Designing a minibinder for ArdA

The target is the antirestriction protein ArdA: MKDLIMDIRTPKGLKQVDLSKIGSYAELKAYIKDQFDTENLIVEFLPSPWFEEFVDENTEDLDPLIFEFLKLSEYEQEVVFDYWELTLGRESETLEDFKQELDLILNTLHLGTYEHPHYLLADIIERRLGDEAYYEVCNYINYRKAQIEYEHLYVNYGWNYFRRADLIDTDGLGK

The starting binder is: RELTKEQQELFREILRDLIYERGYPRSDAAIEGQEIMAEEMVKRYGYKDKKEAKEVLKENLSVLKRIYKEVLQ

Here is the predicted structure of the unmutated complex.
């Protein structure tokens, strides 16, 4: 389990909060009032890169939507963050829109996690041909040519591969 | 390796063109904008190739995100 220890600035100095033990923004505010006698939450340290998507640059307060994000597995969190790195940030501002954004990224746009694009291409070709035909021809596939043919339909950040959102109706990569 | 002010303004101009002149959706403009910026970095600023330019862009993602938010306002 990733370390969810957040550093906050208080009148009494720098303090730590373990977000893994807190279930909501309301619970967080109650906790810091009880433990540190402060009502103002100022985030000082970001234990994971994706925390920036949940901290207001001007107020340094924590966005309550972080608690919905934390319901995802660590793997799902990494997938969503990789997509946000490609698209230069989170888009949604409301809980309902945020749930829809997470579902879209994870269940429609994410093609998979691959160490090399040829593994993605093999899965795409197998899906299109079906198993019987695929296994008859798989040793003859020219993956460099396949990459050229398909590379305009996907993007990646690290090992996570995604459909282009504007092409989902026509890319033929849906499940 | 930090992006210069000139480089930051170029990225801003690329995003404005994609979003407001060409009508790209936000996510596509972000993806394509970084691709175009990497190409221009090689042409204009002497980066070795797109791979190096993209590495520099990744090192500066917080700046790119700020520029992107400003363009969308």
């Amino acid at each position: 389990m990733k370390d969810l220890i957040m550093d906050i600035r208080t009148p009494k100095g720098l303090k730590q909060v373990d977000l893994s033990k807190i279930g909501s923004y309301a619970e967080l505010k109650a906790y810091i009032k009880d433990q540190f006698d402060t009502e103002n939450l100022i985030v000082e340290f970001l234990p994971s890169p994706w925390f920036e998507e949940f901290v207001d640059e001007n107020t340094e307060d924590l966005d309550p939507l972080i608690f919905e994000f934390l319901k995802l597995s660590e793997y799902e969190q990494e997938v969503v963050f990789d997509y946000w790195e490609l698209t230069l940030g989170r888009e949604s501002e409301t809980l309902e829109d945020f749930k829809q954004e997470l579902d879209l990224i994870l269940n429609t746009l994410h093609l998979g996690t691959y160490e090399h694009p040829h593994y993605l291409l093999a899965d795409i070709i197998e899906r299109r041909l079906g198993d019987e035909a695929y296994y008859e021809v798989c040793n003859y596939i020219n993956y460099r040519k396949a990459q050229i043919e398909y590379e305009h339909l996907y993007v990646n950040y690290g090992w996570n591969y995604f459909r282009r959102a504007d092409l989902i109706d026509t890319d033929g990569l849906g499940k | 390796r930090e992006l210069t002010k000139e480089q930051q303004e170029l990225f801003r101009e690329i995003l404005r063109d994609l979003i407001y002149e060409r009508g790209y959706p936000r996510s596509d403009a972000a993806i394509e904008g970084q691709e175009i910026m990497a190409e221009e970095m090689v042409k204009r600023y002497g980066y070795k190739d797109k791979k190096e330019a993209k590495e520099v862009l990744k090192e500066n993602l917080s700046v790119l995100k700020r520029i992107y938010k400003e363009v969308l306002q």

All structures and outcomes here are computed rather than measured, so each statement about binding is a prediction.

1. With A30N and K65R, does the binder become less sticky toward the target? Yes, it is predicted to be far less sticky. Originally, binder Ala30 rests against target Thr87 and Leu88, while binder Lys65 touches Leu88 and forms salt bridges with target Glu53 and Glu85. The variant has no reliable placement. Arginine keeps the charge, so size or shape may matter at either position. The starting binder remains the working design.

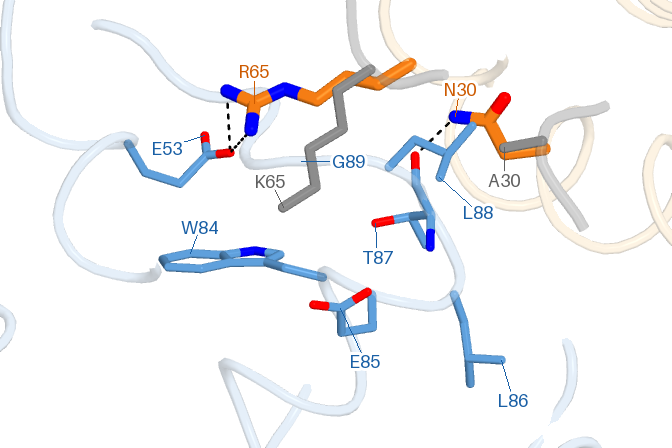
A30N and K65R near target Glu53, Glu85, Thr87 and Leu88, with old side chains gray, new ones orange and target residues blue. The close-ups each come from a single predicted structure, whose polar contacts are dashed; a bond that most other predictions lack is treated as absent in the text.

2. Is the variant with E32D and K65L worse at binding than the working design? Yes, it is predicted to be far worse and is dropped. Binder Glu32 only grazes target Arg164, whereas leucine at 65 cannot make lysine's salt bridges. That lost charge is the likelier cause, though the variant yields no dependable structure to check.

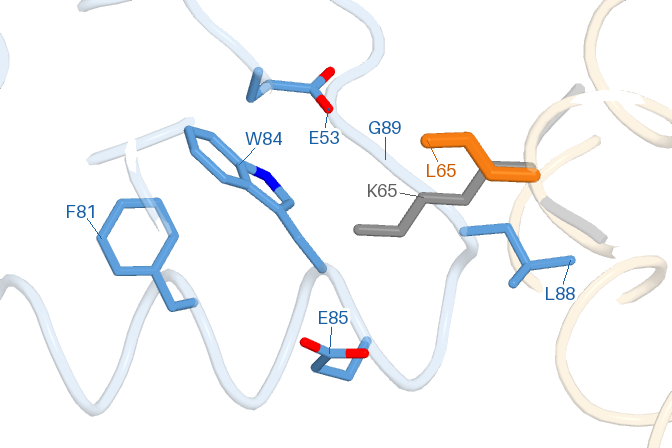
K65L near target Glu53, Glu85 and Leu88.

3. Would A30W and K65S hurt the binder's grip? Yes, they are expected to weaken it greatly, so neither stays. Tryptophan may crowd target Thr87 and Leu88, and serine is short and uncharged where lysine reaches the target's glutamates. With the bound arrangement uncertain, either could be responsible.

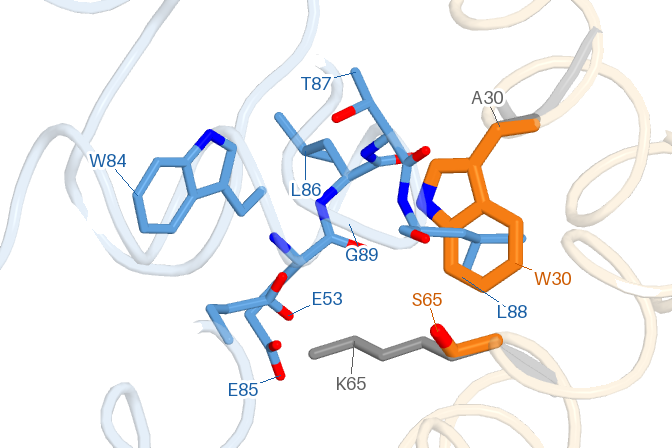
A30W and K65S, laid onto the working design's pose, near target Glu53, Glu85, Thr87 and Leu88.

4. Briefly, what do D28E and L61M do to binding? They improve it in the model, and both enter the working design. Like the aspartate, binder Glu28 pairs with target Arg164 while lying against the similarly charged Asp166. Binder Met61 keeps leucine's contact with target Glu85 but not Tyr157, and binder Leu64 loses its packing against target Leu88. These contacts do not explain the gain.

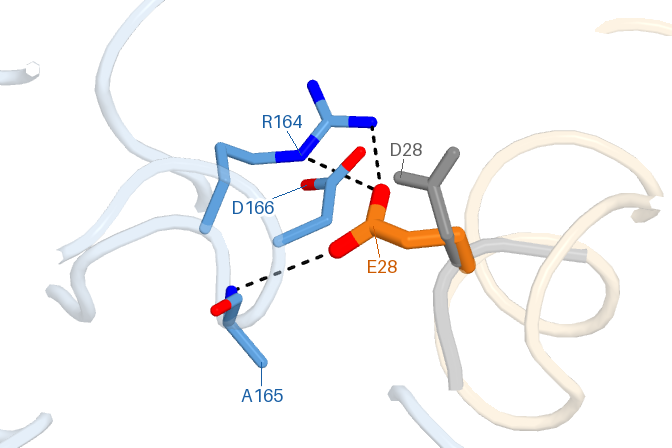
D28E beside target Arg164, Ala165 and Asp166.

5. With P25S and S62R, does the binder become less sticky? No, it is predicted to become stickier, and both are carried forward. Neither original residue holds a steady contact with ArdA. Now Ser25, in a binder loop, hydrogen-bonds to target Asp166, and Arg62, on the third helix, brushes target Glu52. Either the new bond or the added positive charge may suit this acidic surface.

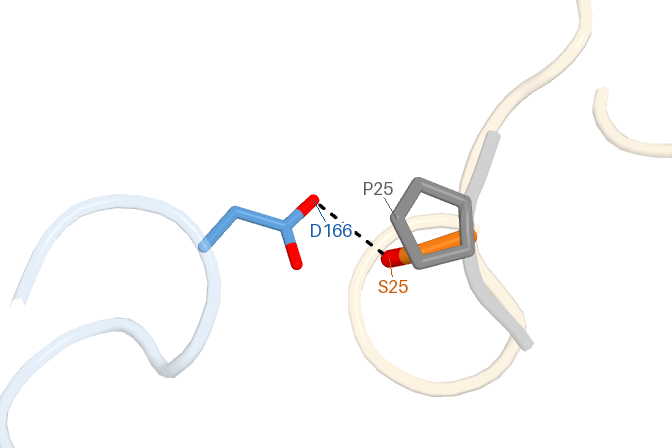
P25S beside target Asp166.

6. Does the variant with Q34E and K58F bind worse than the working design? Yes, far worse by prediction, and it is discarded. Binder Gln34 ordinarily hydrogen-bonds to the backbone of target Leu86, and binder Lys58 lies against target Tyr157. The variant sits differently, with Glu34 salt-bridged to target Arg9 and Phe58 against target Arg9, Thr10 and Pro11. Losing glutamine's hydrogen-bond donor may help unseat the binder.

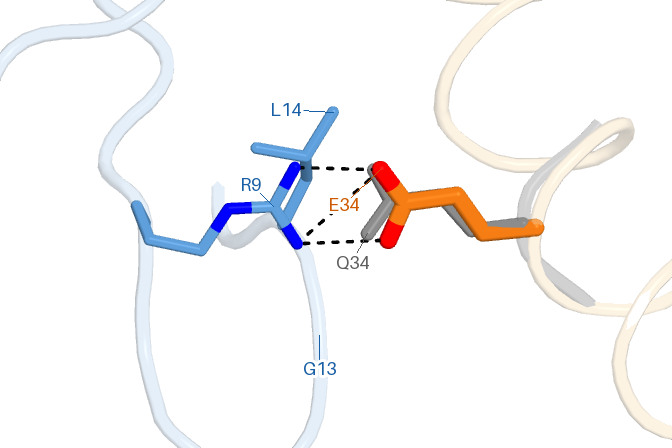
Q34E near target Arg9 and Leu14, with the old binder laid onto the new pose.

7. Would F11I and A30F loosen the binder's hold? Yes, the modelled hold weakens sharply, and neither is kept. In the working design, Phe11 on the first helix and Ala30 on the second both meet target Leu88. The variant cannot be placed with confidence, but isoleucine may cover that leucine poorly, or a ring at 30 may not fit.

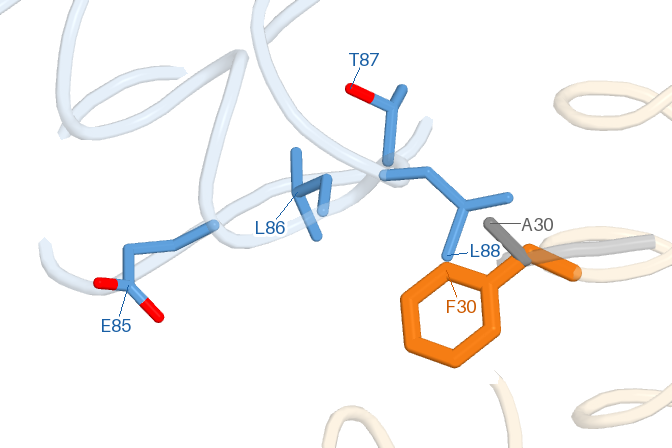
A30F near target Leu86, Thr87 and Leu88.

8. In short, how do R26K and K58E affect binding? They have about no predicted effect, so the working design stands. Binder Arg26 lies against target Glu91, which Lys26 only skims. Binder Glu58 still touches target Tyr157 despite the reversed charge, suggesting that this contact depends more on the side chain's carbon stem than on its tip.

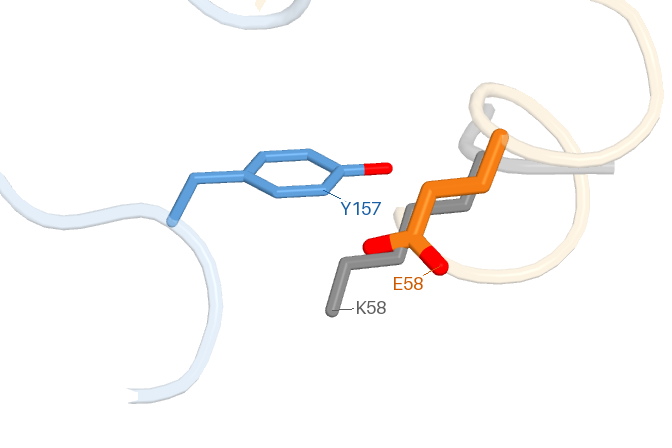
K58E beside target Tyr157.

9. Do S27N and Q34F make the binder less sticky? Yes, much less in the model, and both are set aside. Binder Ser27 makes only glancing contacts, but replacing Gln34 removes its hydrogen bond to the target backbone. The binder shifts, with Asn27 bonding to target Asn156 and Phe34 meeting target Glu115. Together with round 6, this suggests that Gln34 helps position it.

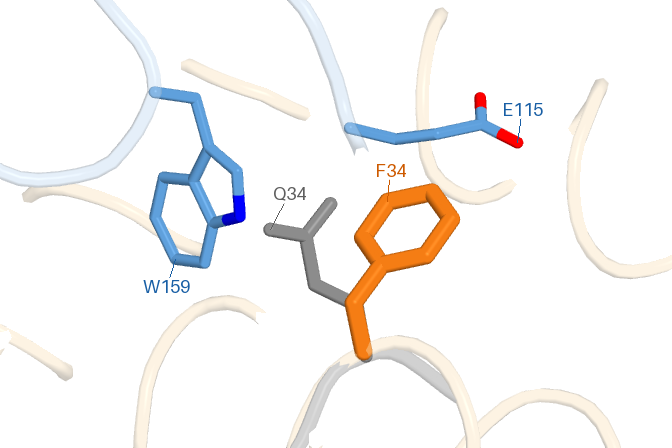
Q34F near target Glu115 and Trp159, with the old binder laid onto the new pose.

10. Is the variant with R26S and E28Q a poorer binder than the working design? Yes, it is computed to be poorer and is not kept. Binder Ser26 scarcely reaches target Glu91, and Gln28 trades the salt bridge with target Arg164 for a hydrogen bond to Asp166, while binder Ser25 loses its own. New contacts, including a bridge from binder Glu32 to Arg164, apparently fail to compensate.

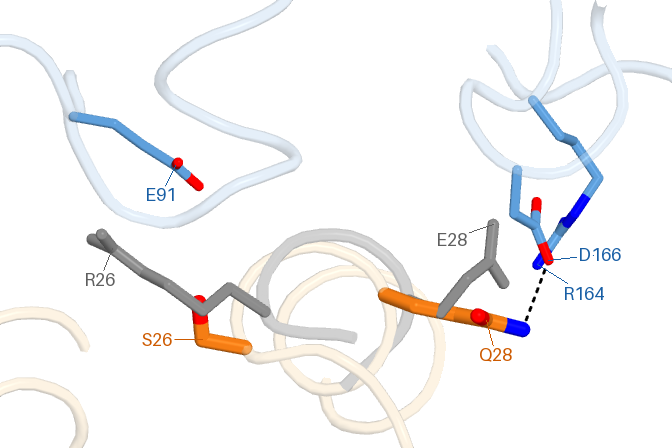
R26S and E28Q near target Glu91, Arg164 and Asp166.

11. Would R26Y and S27D hurt the grip? Yes, they are expected to weaken it, so the working design is unchanged. Binder Tyr26 keeps little of arginine's contact with target Glu91. Binder Asp27 hydrogen-bonds to target Tyr83 and rests against Thr87, but brings negative charge near Glu91. The less favorable charge balance may outweigh the added contacts.

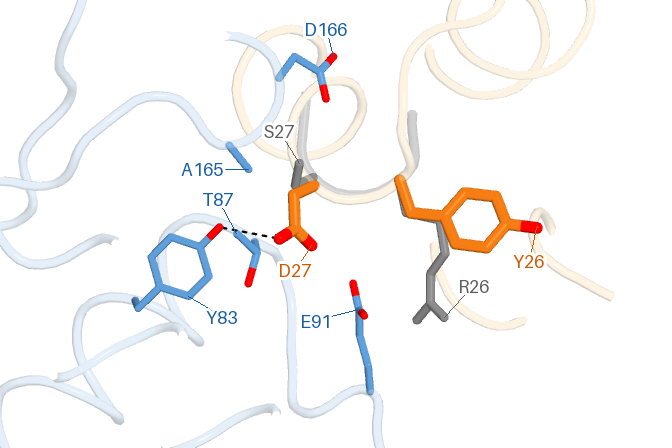
R26Y and S27D near target Tyr83, Thr87 and Glu91.

12. Briefly, what do S25H and R26Y mean for binding? They impair predicted binding and are dropped. The binder loses Ser25's hydrogen bond to target Asp166 and Arg26's contact with target Glu91, and neither new ring finds a steady partner. Closer packing by binder Ser27 and Arg62 seems too little to offset this.

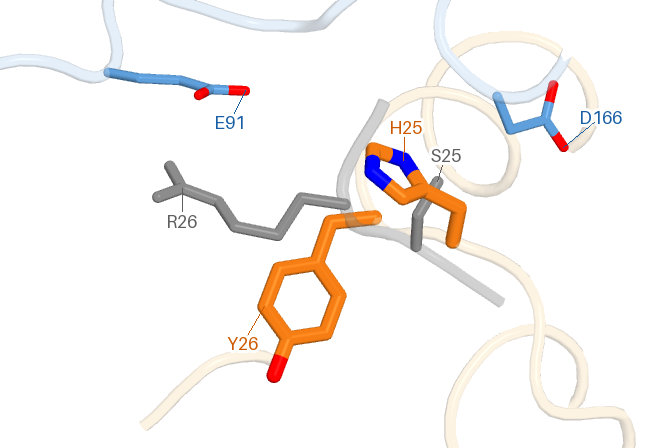
S25H and R26Y near target Glu91 and Asp166.

13. With A30V and K65F, does the binder stick less well? Yes, it is predicted to stick far less well, and neither is retained. No trustworthy bound structure emerges. Phenylalanine cannot replace the salt bridges to target Glu53 and Glu85, and branched valine may be too large beside target Thr87 and Leu88.

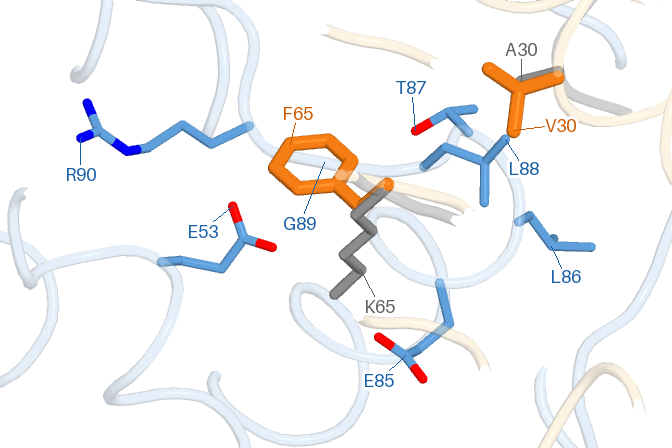
A30V and K65F, laid onto the working design's pose, near target Glu53, Glu85, Thr87 and Leu88.

14. Is the variant with A30G and Y68F worse at binding than the working design? No, it is predicted to be better, and both substitutions are adopted. Binder Phe68 keeps tyrosine's contact with target Leu88, while Gly30 only brushes the target. Binder Arg26 gains hydrogen bonds to the backbone of target Thr87, Leu88 and Gly89. Removing alanine's methyl may let that loop settle closer, though the two substitutions are not tested separately.

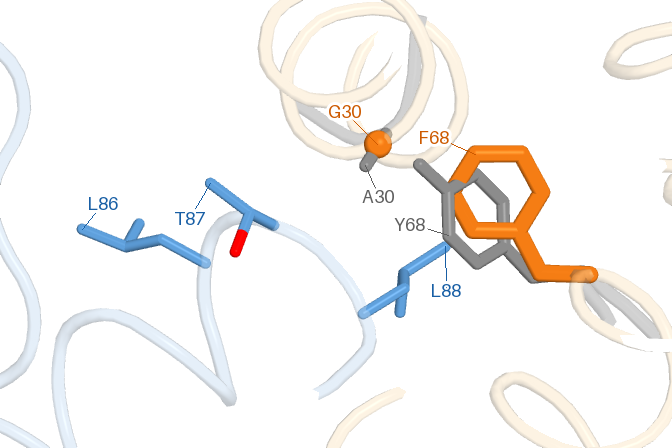
A30G and Y68F near target Leu86, Thr87 and Leu88.

15. Would K58R and F68S weaken the binder's grip? No, modelled binding holds roughly steady, and the working design stays. Binder Arg58 still meets target Tyr157, and even the small Ser68 touches target Leu88, so a ring seems dispensable there. Binder Arg26 trades its backbone bonds with target Thr87 and Leu88 for bonding to Arg90's backbone, and binder Met61 loses its packing against Leu88.

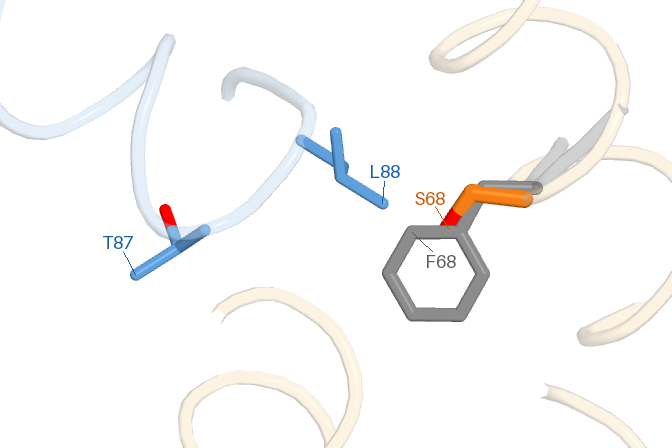
F68S beside target Thr87 and Leu88.

The best design comes from round 14 and carries P25S, D28E, A30G, L61M, S62R and Y68F. It is predicted to bind far better than the start, with a confidently modelled interface.

Its sequence is: RELTKEQQELFREILRDLIYERGYSRSEAGIEGQEIMAEEMVKRYGYKDKKEAKEVLKENMRVLKRIFKEVLQ

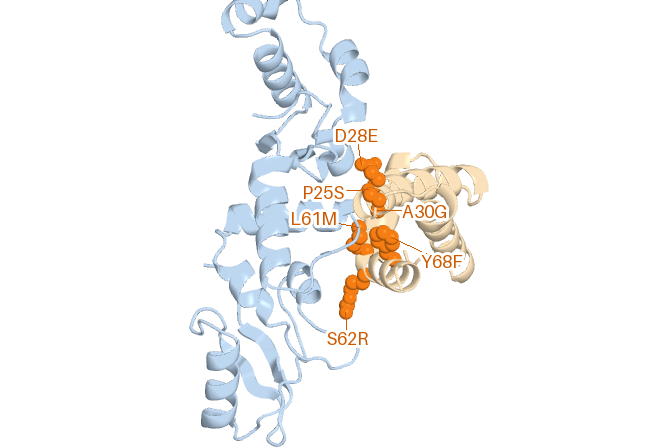
The final complex, with the target pale blue, the binder pale orange and side chains that differ from the start as orange spheres.

The predictions favor a binder that surrounds target Leu88 with nonpolar side chains, here Phe11, Met61, Leu64 and Phe68, while binder Ile31 lies against target Leu86, Thr87 and Val155. They also favor hydrogen-bond donors for the target backbone from Glu85 to Gly89, supplied by binder Gln34 and Arg26, with glycine or alanine at position 30.

Around this core, the favored binder answers ArdA's acidic residues: Lys65 pairs with target Glu53 and Glu85, Arg62 with Glu52, Arg66 with Glu57, and Ser25 hydrogen-bonds to Asp166. An acidic residue at binder position 28 suits target Arg164, while positions 58 and 68 appear tolerant.

The predictions argue against anything larger than alanine at 30, replacing binder Lys65 or Gln34, and placing tyrosine at 26 or negative charge near target Glu91. Because every round pairs two substitutions, these preferences for single positions remain inferences.